Designing a minibinder for a Sel1 repeat family protein

The target is a Sel1 repeat family protein from a Deltaproteobacteria bacterium.

Target sequence: MKARKDLINCLKKRDILNNNGIEDRVLIEYGSGFFEMELYNDAIDFFEKANYEDGLKSIKDLAIDAGDLFLYKRCCKALNIKEDKNELIKLAENAKEAGKLTFASQAYTELGDKEKAQALKTALTEDSEVVGQA

Starting binder: MKNYTKKEVEKIIEELAKLVEKNEGKKSEKIQLELNSALNSLSWMVGNEDFSDDLIIEYLKDKAKKRGKTVEKYLEDLVEEAKN

Predicted complex (target, then binder):
């Protein structure tokens, strides 16, 4: 799918998304342009309107790898799917590795793993105390 | 370290949105794109009733860290860019 870079101007984004006469192919081109710029939340708007599942799944995978719980939830909502247990586990582990302990704790809470979620909340308190060490 | 509430972030987003709309077309295409994208992400984040203050702060820390900034500096810079 070729990216449509000539229309990445954010002034036109709202006009395009509000125009119900625009073909899905054109919406995907706009979304792909945002995707190439790593502006994934903007890409989701276009891919969702076009029902472009492959694009949304690609962003979902990026969110899992980055431990980005917000982006992950936005993709699942746009795909109209339930959050997958295996995906949440991987996201939580990636978030923990990246130091995003609140995202990891929330992901484990949603998985029903209260012990891991609580351990991360305790680590957040201790990590806050350690931050001042050079 | 300043603890932002969801309501405080919402007020900053409202100010940012007004400035971005007011100064629409007066900025480089790259800067305008970055401002509108940040506004989109922040608005979706605070508009979700399921997200606590802690999750909102974690998101902001992630964005600021990628830019080598504190959350306070990140938000201040966004507003300042929107003004000019």
């Amino acid at each position: 799918m070729k990216a449509r870079k000539d229309l990445i101007n954010c002034l036109k984004k709202r006009d395009i998304l509000n125009n119900n006469g625009i073909e899905d192919r054109v919406l995907i081109e706009y979304g792909s342009g945002f995707f190439e710029m790593e502006l994934y939340n903007d890409a989701i708007d276009f891919f969702e309107k076009a029902n472009y599942e492959d694009g949304l799944k690609s962003i979902k995978d990026l969110a899992i790898d980055a431990g980005d719980l917000f982006l992950y939830k936005r993709c699942c909502k746009a795909l109209n799917i339930k959050e997958d247990k295996n995906e949440l586990i991987k996201l939580a582990e990636n978030a923990k590795e990246a130091g995003k302990l609140t995202f990891a704790s929330q992901a484990y809470t949603e998985l029903g793993d209260k012990e891991k979620a609580q351990a991360l909340k305790t680590a957040l308190t201790e990590d806050s105390e350690v931050v001042g060490q050079a | 370290m300043k603890n932002y509430t969801k309501k405080e972030v919402e007020k900053i987003i409202e100010e940012l949105a007004k400035l971005v709309e007011k100064n629409e077309g007066k900025k480089s295409e790259k800067i305008q794109l970055e401002l509108n994208s940040a506004l989109n992400s922040l608005s979706w984040m605070v508009g979700n009733e399921d997200f606590s203050d802690d999750l909102i702060i974690e998101y902001l820390k992630d964005k600021a860290k990628k830019r080598g900034k504190t959350v306070e500096k990140y938000l201040e810079d966004l507003v300042e860019e929107a003004k000019n």

Nothing here is measured in a lab: every structure and outcome is a computed prediction.

1. In the binder's second helix, Q32 rests against target C10; E34, like I57 in the third helix, makes no lasting contact. Is Q32L/E34L/I57N favourable for binding? Result: yes, it is predicted to be favourable and becomes the running best. L32 keeps the C10 contact, L34 grazes target L39, and N57 stays clear. Leucine may suit these nonpolar neighbours, though no substitution is isolated.

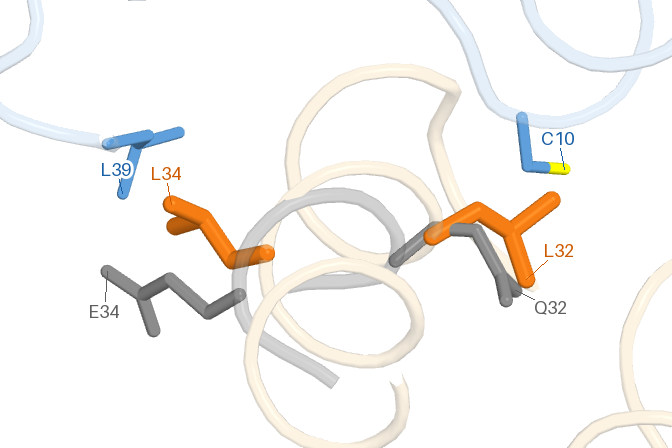
Q32L and E34L near target C10 and L39, with old side chains gray, new ones orange and target residues blue. Throughout, dashed lines are the polar contacts of just the one model drawn; a bond that most other predictions lack is treated as absent in the text.

2. Binder loop residue F51 lies against target F70 and K73, and third-helix L55 against target F103 and Q106. Does F51Y/L55R bind more tightly than the running best? Result: no, predicted binding is far weaker. No reliable pose emerges, so contacts cannot explain it. Added polarity beside two target phenylalanines may be costly.

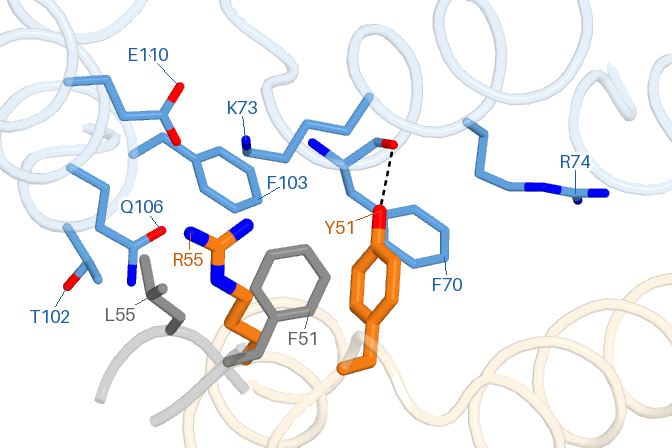
F51Y and L55R with target F70, K73, F103 and Q106.

3. Binder S37 touches target L39 and hydrogen-bonds to target D42, while binder L55 and Y59 meet target F103 and F70 respectively. Is S37T/L55E/Y59F a gain or a loss? Result: a large predicted loss. The binder cannot be placed with confidence. A charge at 55 is again a suspect, but the other substitutions could contribute.

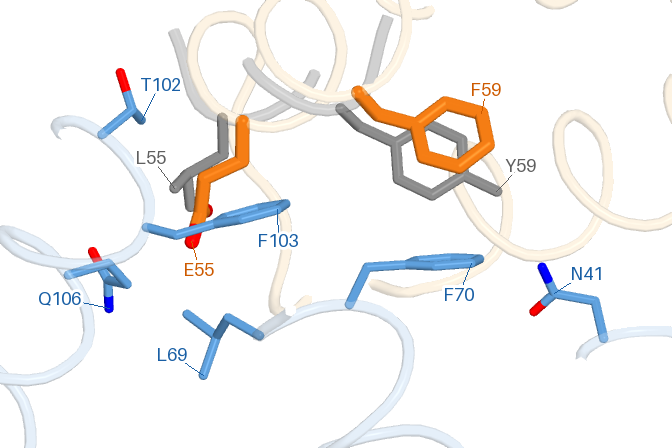
L55E and Y59F with target N41, F70, F103 and Q106.

4. Binder L34 only brushes target L39, and binder I56 has no regular partner. How would you classify L34E/I56F? Result: affinity-reducing, by prediction. Neither new residue keeps in touch with the target. Undoing E34L may forfeit a small nonpolar contact, or the bulky F56 may disturb the binder's own fold.

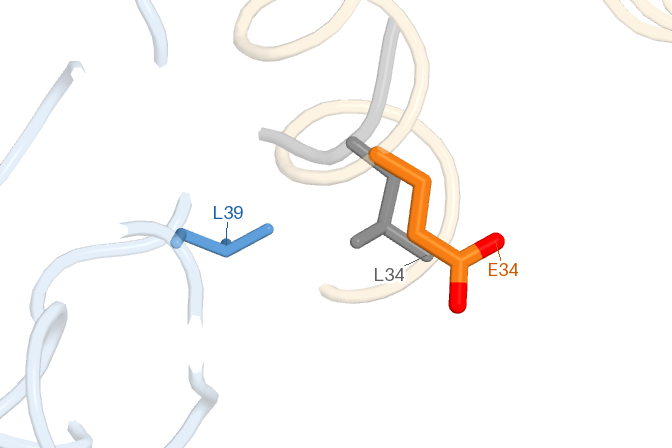
L34E beside target L39.

5. In the binder's second helix, E29 skims target N9 and N36 leans on target C10. Would E29N/N36G be a favourable change? Result: yes, favourable in the prediction, and both substitutions are carried forward. N29 hydrogen-bonds to target N9 and the backbone of target L7. G36 only grazes C10, while binder L32 now meets N9. The new amide, which can both donate and accept hydrogen bonds, plausibly anchors this target loop.

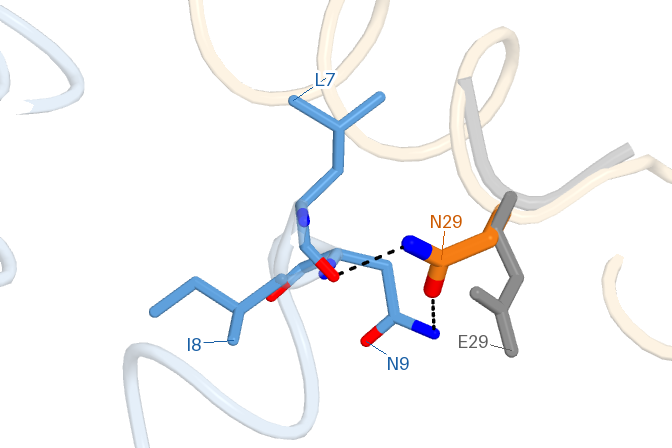
E29N with target L7, I8 and N9.

6. Binder L33 sits among target L7, I8, F34 and M37, and binder F51 against target F70 and K73. Is binding tighter with L33P/F51R? Result: no, it is predicted to be weaker. P33 touches L7, I8 and N9 but leaves F34 and M37, R51 keeps only F70, and binder N29 loses its bond to N9. Proline may distort the helix, and arginine seems a poor neighbour for positive K73.

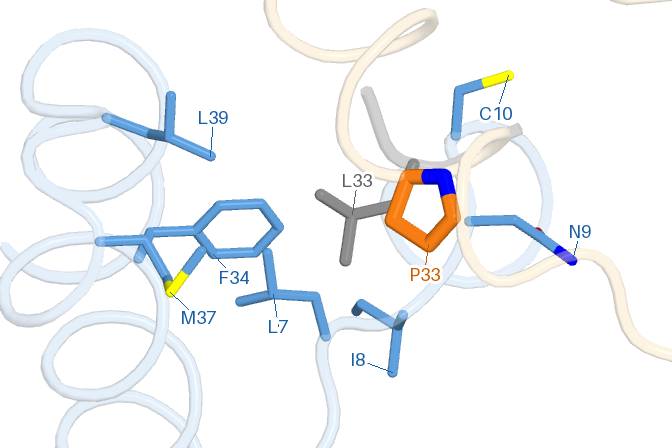
L33P with target L7, I8, N9, F34 and M37.

7. Binder L33 occupies that nonpolar patch, N40 hydrogen-bonds to target D42 and D45, and E58 bonds to the backbone of target T102 and F103. Does L33Y/N40E/E58D gain or lose? Result: a large computed loss, with no trustworthy pose to inspect. Tyrosine may crowd the patch, glutamate may repel the aspartates, and the shorter D58 may fit less well.

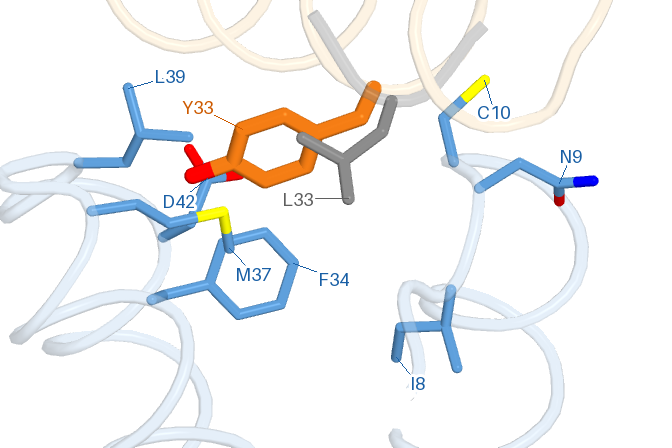
L33Y laid onto the earlier design's pose, with target I8, F34, M37 and L39.

8. Binder E24, in the first helix, lies against target L11, and binder N40 bonds to target D42 and D45. Is E24I/N40R affinity-enhancing, affinity-reducing or neutral? Result: about neutral in the prediction, so the running best stays. I24 retains L11. R40 forms a salt bridge with D45 but approaches target K13 and R74, so attraction and repulsion may cancel.

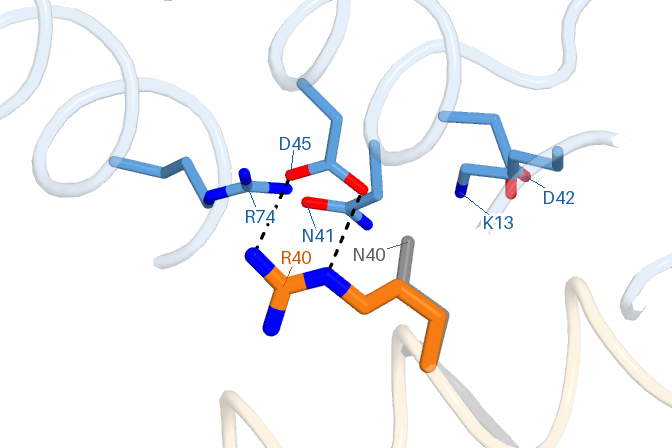
N40R among target K13, D42, D45 and R74.

9. Binder K30 contacts target L7, and binder N40 holds the two target aspartates. Is K30I/N40Y favourable? Result: no, it is predicted to be unfavourable. I30 grazes target M37, and Y40 lies against target K13 and R14, abandoning both aspartates. Binder W44 and D50 gain contacts with target K77, apparently too little to offset this and the lost salt bridge from binder D62 to target K100.

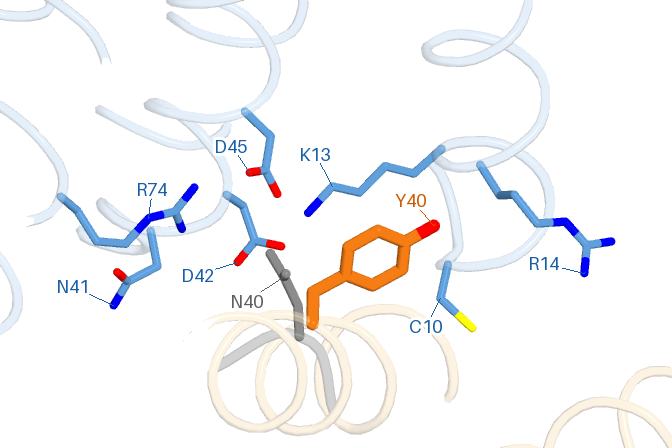
N40Y with target K13, R14, D42 and D45.

10. Binder E24 touches target L11, and binder S37 meets target L39 and D42. Does E24V/S37N tighten binding? Result: no, predicted binding is essentially unchanged, and neither substitution is kept. V24 and N37 preserve those contacts, including the hydrogen bond to D42, while gains and losses elsewhere may balance. Both positions seem to allow some variety.

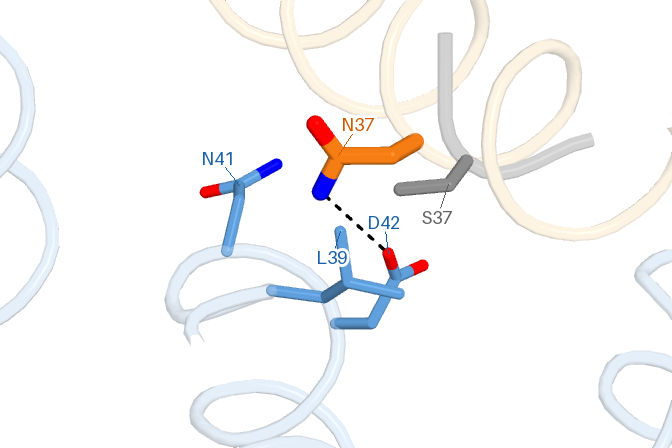
S37N with target L39, N41 and D42.

11. The binder's own L39 has no lasting partner, and its L55 contacts target F70, T102, F103 and Q106. Binder D62 forms a salt bridge with target K100 but sits near negative target D68. Is L39I/L55A/D62Y a gain or a loss? Result: a wash in the prediction, so it is set aside. I39 stays clear, A55 makes only light contacts, and Y62 rests against K100. Binder M45 reaches target F103, perhaps compensating. Position 55 seems to tolerate shrinking better than charge.

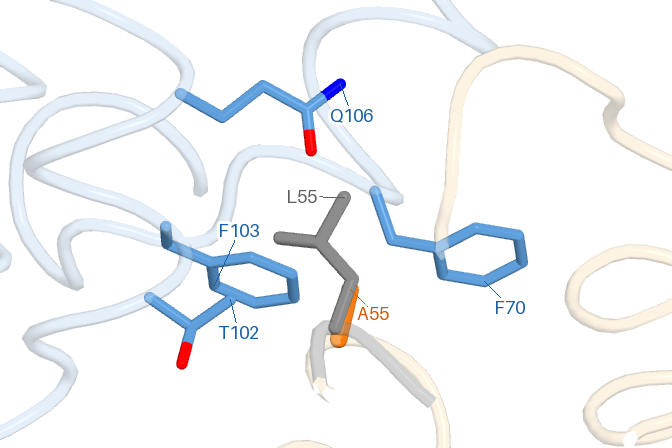
L55A with target F70, T102, F103 and Q106.

12. Binder L32 rests on target N9, and binder S41 hydrogen-bonds to target N41. Which class fits L32N/S41L? Result: predicted to be affinity-reducing. N32 hardly reaches N9, and L41 touches N41 but cannot hydrogen-bond through its side chain. Binder E24 gains a bond to N9 as binder N29 loses one. Either substitution could loosen the second helix's hold.

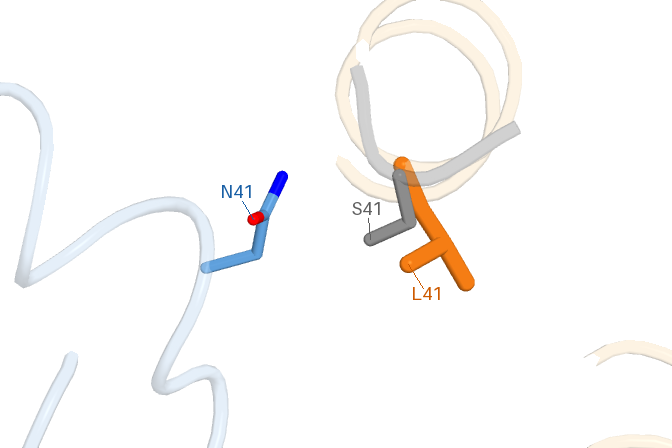
S41L beside target N41.

13. Binder F51 spans target F70 and K73, while binder E58 contacts target K100, T102 and F103. Is F51M/E58D a favourable change? Result: no, unfavourable as modelled. M51 retains only F70. D58 keeps the hydrogen bonds to T102 and F103 but leaves K100. Losing the ring at 51 or the reach at 58 could account for it.

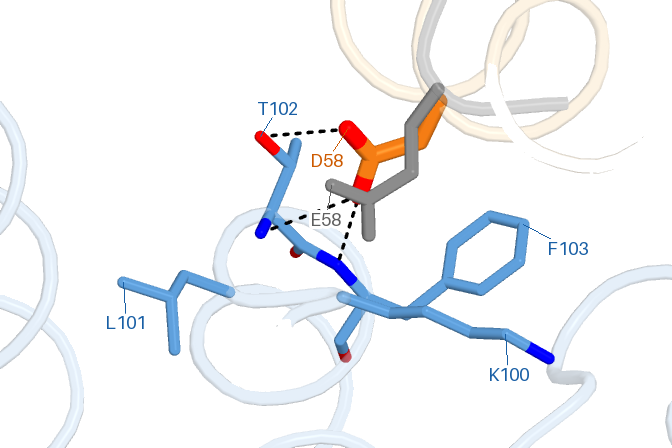
E58D with target K100, L101, T102 and F103.

14. Binder N29 bonds to target L7 and N9, L33 fills the neighbouring nonpolar patch, and F51 meets target F70 and K73. Does N29G/L33D/F51W bind more tightly? Result: no, weaker binding is expected. G29 loses its contacts, and D33 trades the patch for a hydrogen bond to N9's backbone. W51 reaches target L69, F70 and F103 but leaves K73. The losses at 29 and 33 may mask any benefit from tryptophan.

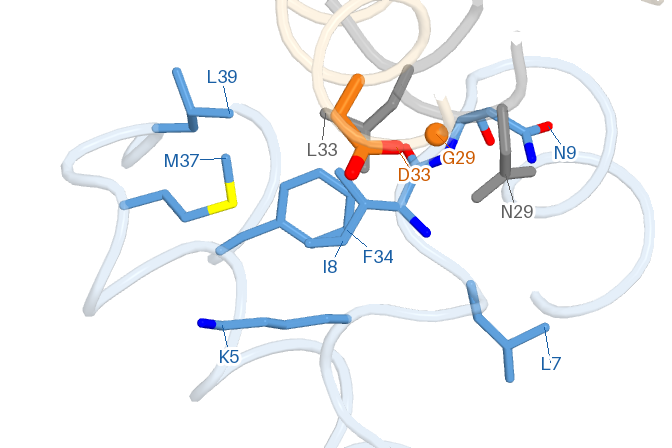
N29G and L33D with target L7, I8, N9, F34 and M37.

15. Binder L32 touches target N9, N40 bonds to target D42 and D45, and D62 pairs with target K100. Would you call L32V/N40D/D62E a gain or a loss? Result: a large predicted loss. V32 keeps N9, and E62 touches K100 without the salt bridge. D40 pairs with target K13 but faces both aspartates. Repulsion there is a likely cause, consistent with the round containing N40E.

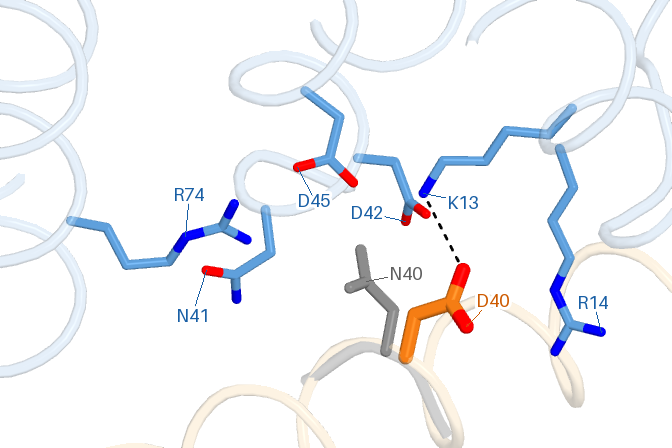
N40D among target K13, D42, D45 and R74.

16. Binder loop residue D50 has no consistent partner, while binder Y59 hydrogen-bonds to target N41 and lies against target F70. How does D50E/Y59H classify? Result: predicted to be affinity-enhancing, and it becomes the running best. E50 forms a salt bridge with target K77, perhaps helped by its extra length. H59 keeps F70 without the N41 bond, and binder N40 adds a hydrogen bond to target R74. Neither substitution is tested alone.

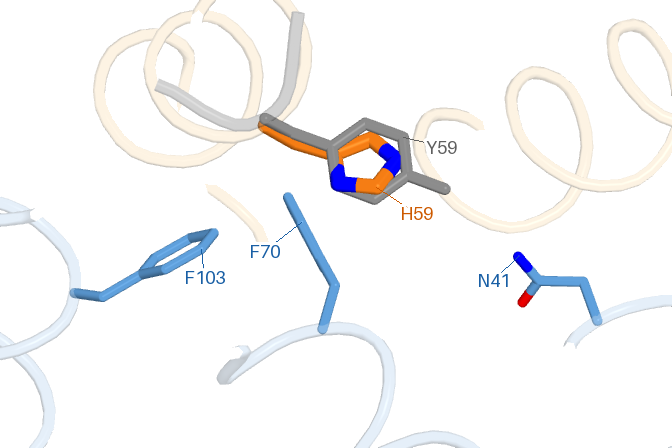
Y59H with target N41, F70 and F103.

17. Binder K30 now just brushes target L7, L33 contacts target L7 and F34, and K61 makes no lasting contact. Is K30L/L33I/K61R favourable? Result: yes, predicted to be favourable, and all three are kept. L30 grazes target M37, I33 lies against target L7, I8 and N9, and R61 skims target T102. Isoleucine may fit the loop well, but P33 touched the same residues in a losing round, so these contacts alone do not explain the gain.

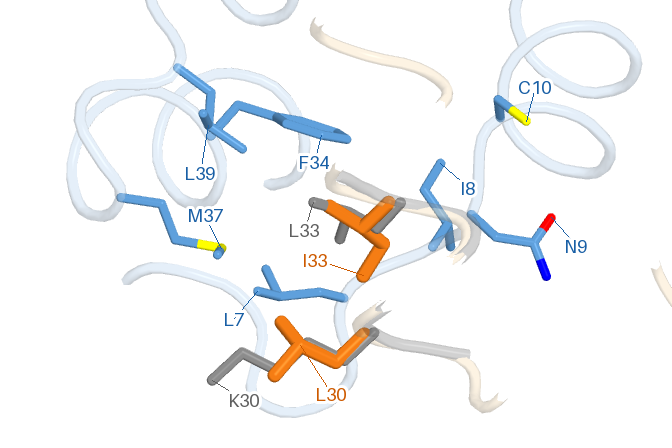
K30L and L33I with target L7, I8, N9, F34 and M37.

The overall best is the design from round 17, which carries E29N/K30L/Q32L/L33I/E34L/N36G/D50E/I57N/Y59H/K61R. It has a confidently modelled interface and is predicted to bind far better than the start.

Final binder: MKNYTKKEVEKIIEELAKLVEKNEGKKSNLILILLGSALNSLSWMVGNEEFSDDLINEHLRDKAKKRGKTVEKYLEDLVEEAKN

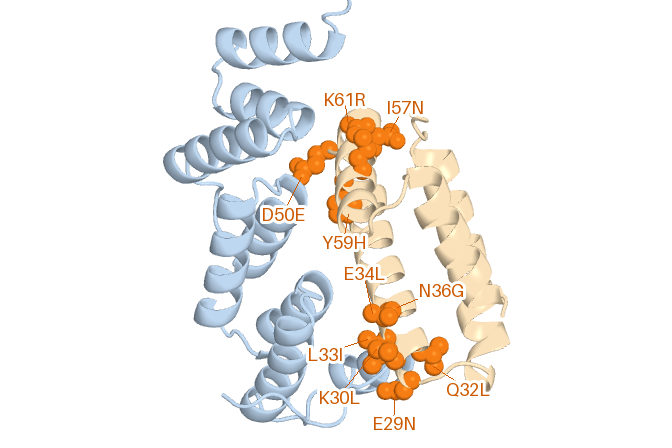
The final complex, with the target pale blue, the binder pale orange and side chains that differ from the start as orange spheres.

Substitutions always come in groups, so the preferences that follow are inferences. Along the target's L7–N9 loop, the predictions favour asparagine at binder position 29 for hydrogen bonding, leucine at 32, and leucine or isoleucine at 33. Proline, tyrosine and aspartate at 33 appear only in losing rounds.

Around target N41, D42, D45 and R74, they favour neutral hydrogen-bonding side chains: serine or asparagine at binder 37, serine at 41 and asparagine at 40. Arginine at 40 seems tolerable, but an acid there is the clearest thing to avoid.

Over target F70, K73 and F103, the predicted interface rests on binder W44, M45, F51, L55 and H59. The predictions favour keeping phenylalanine at 51 and leaving 55 uncharged. Nearby, they favour acids: glutamate at binder 50 for target K77, aspartate at 62 for target K100, and glutamate rather than aspartate at 58, where it touches K100 while bonding to the target backbone from L101 to F103.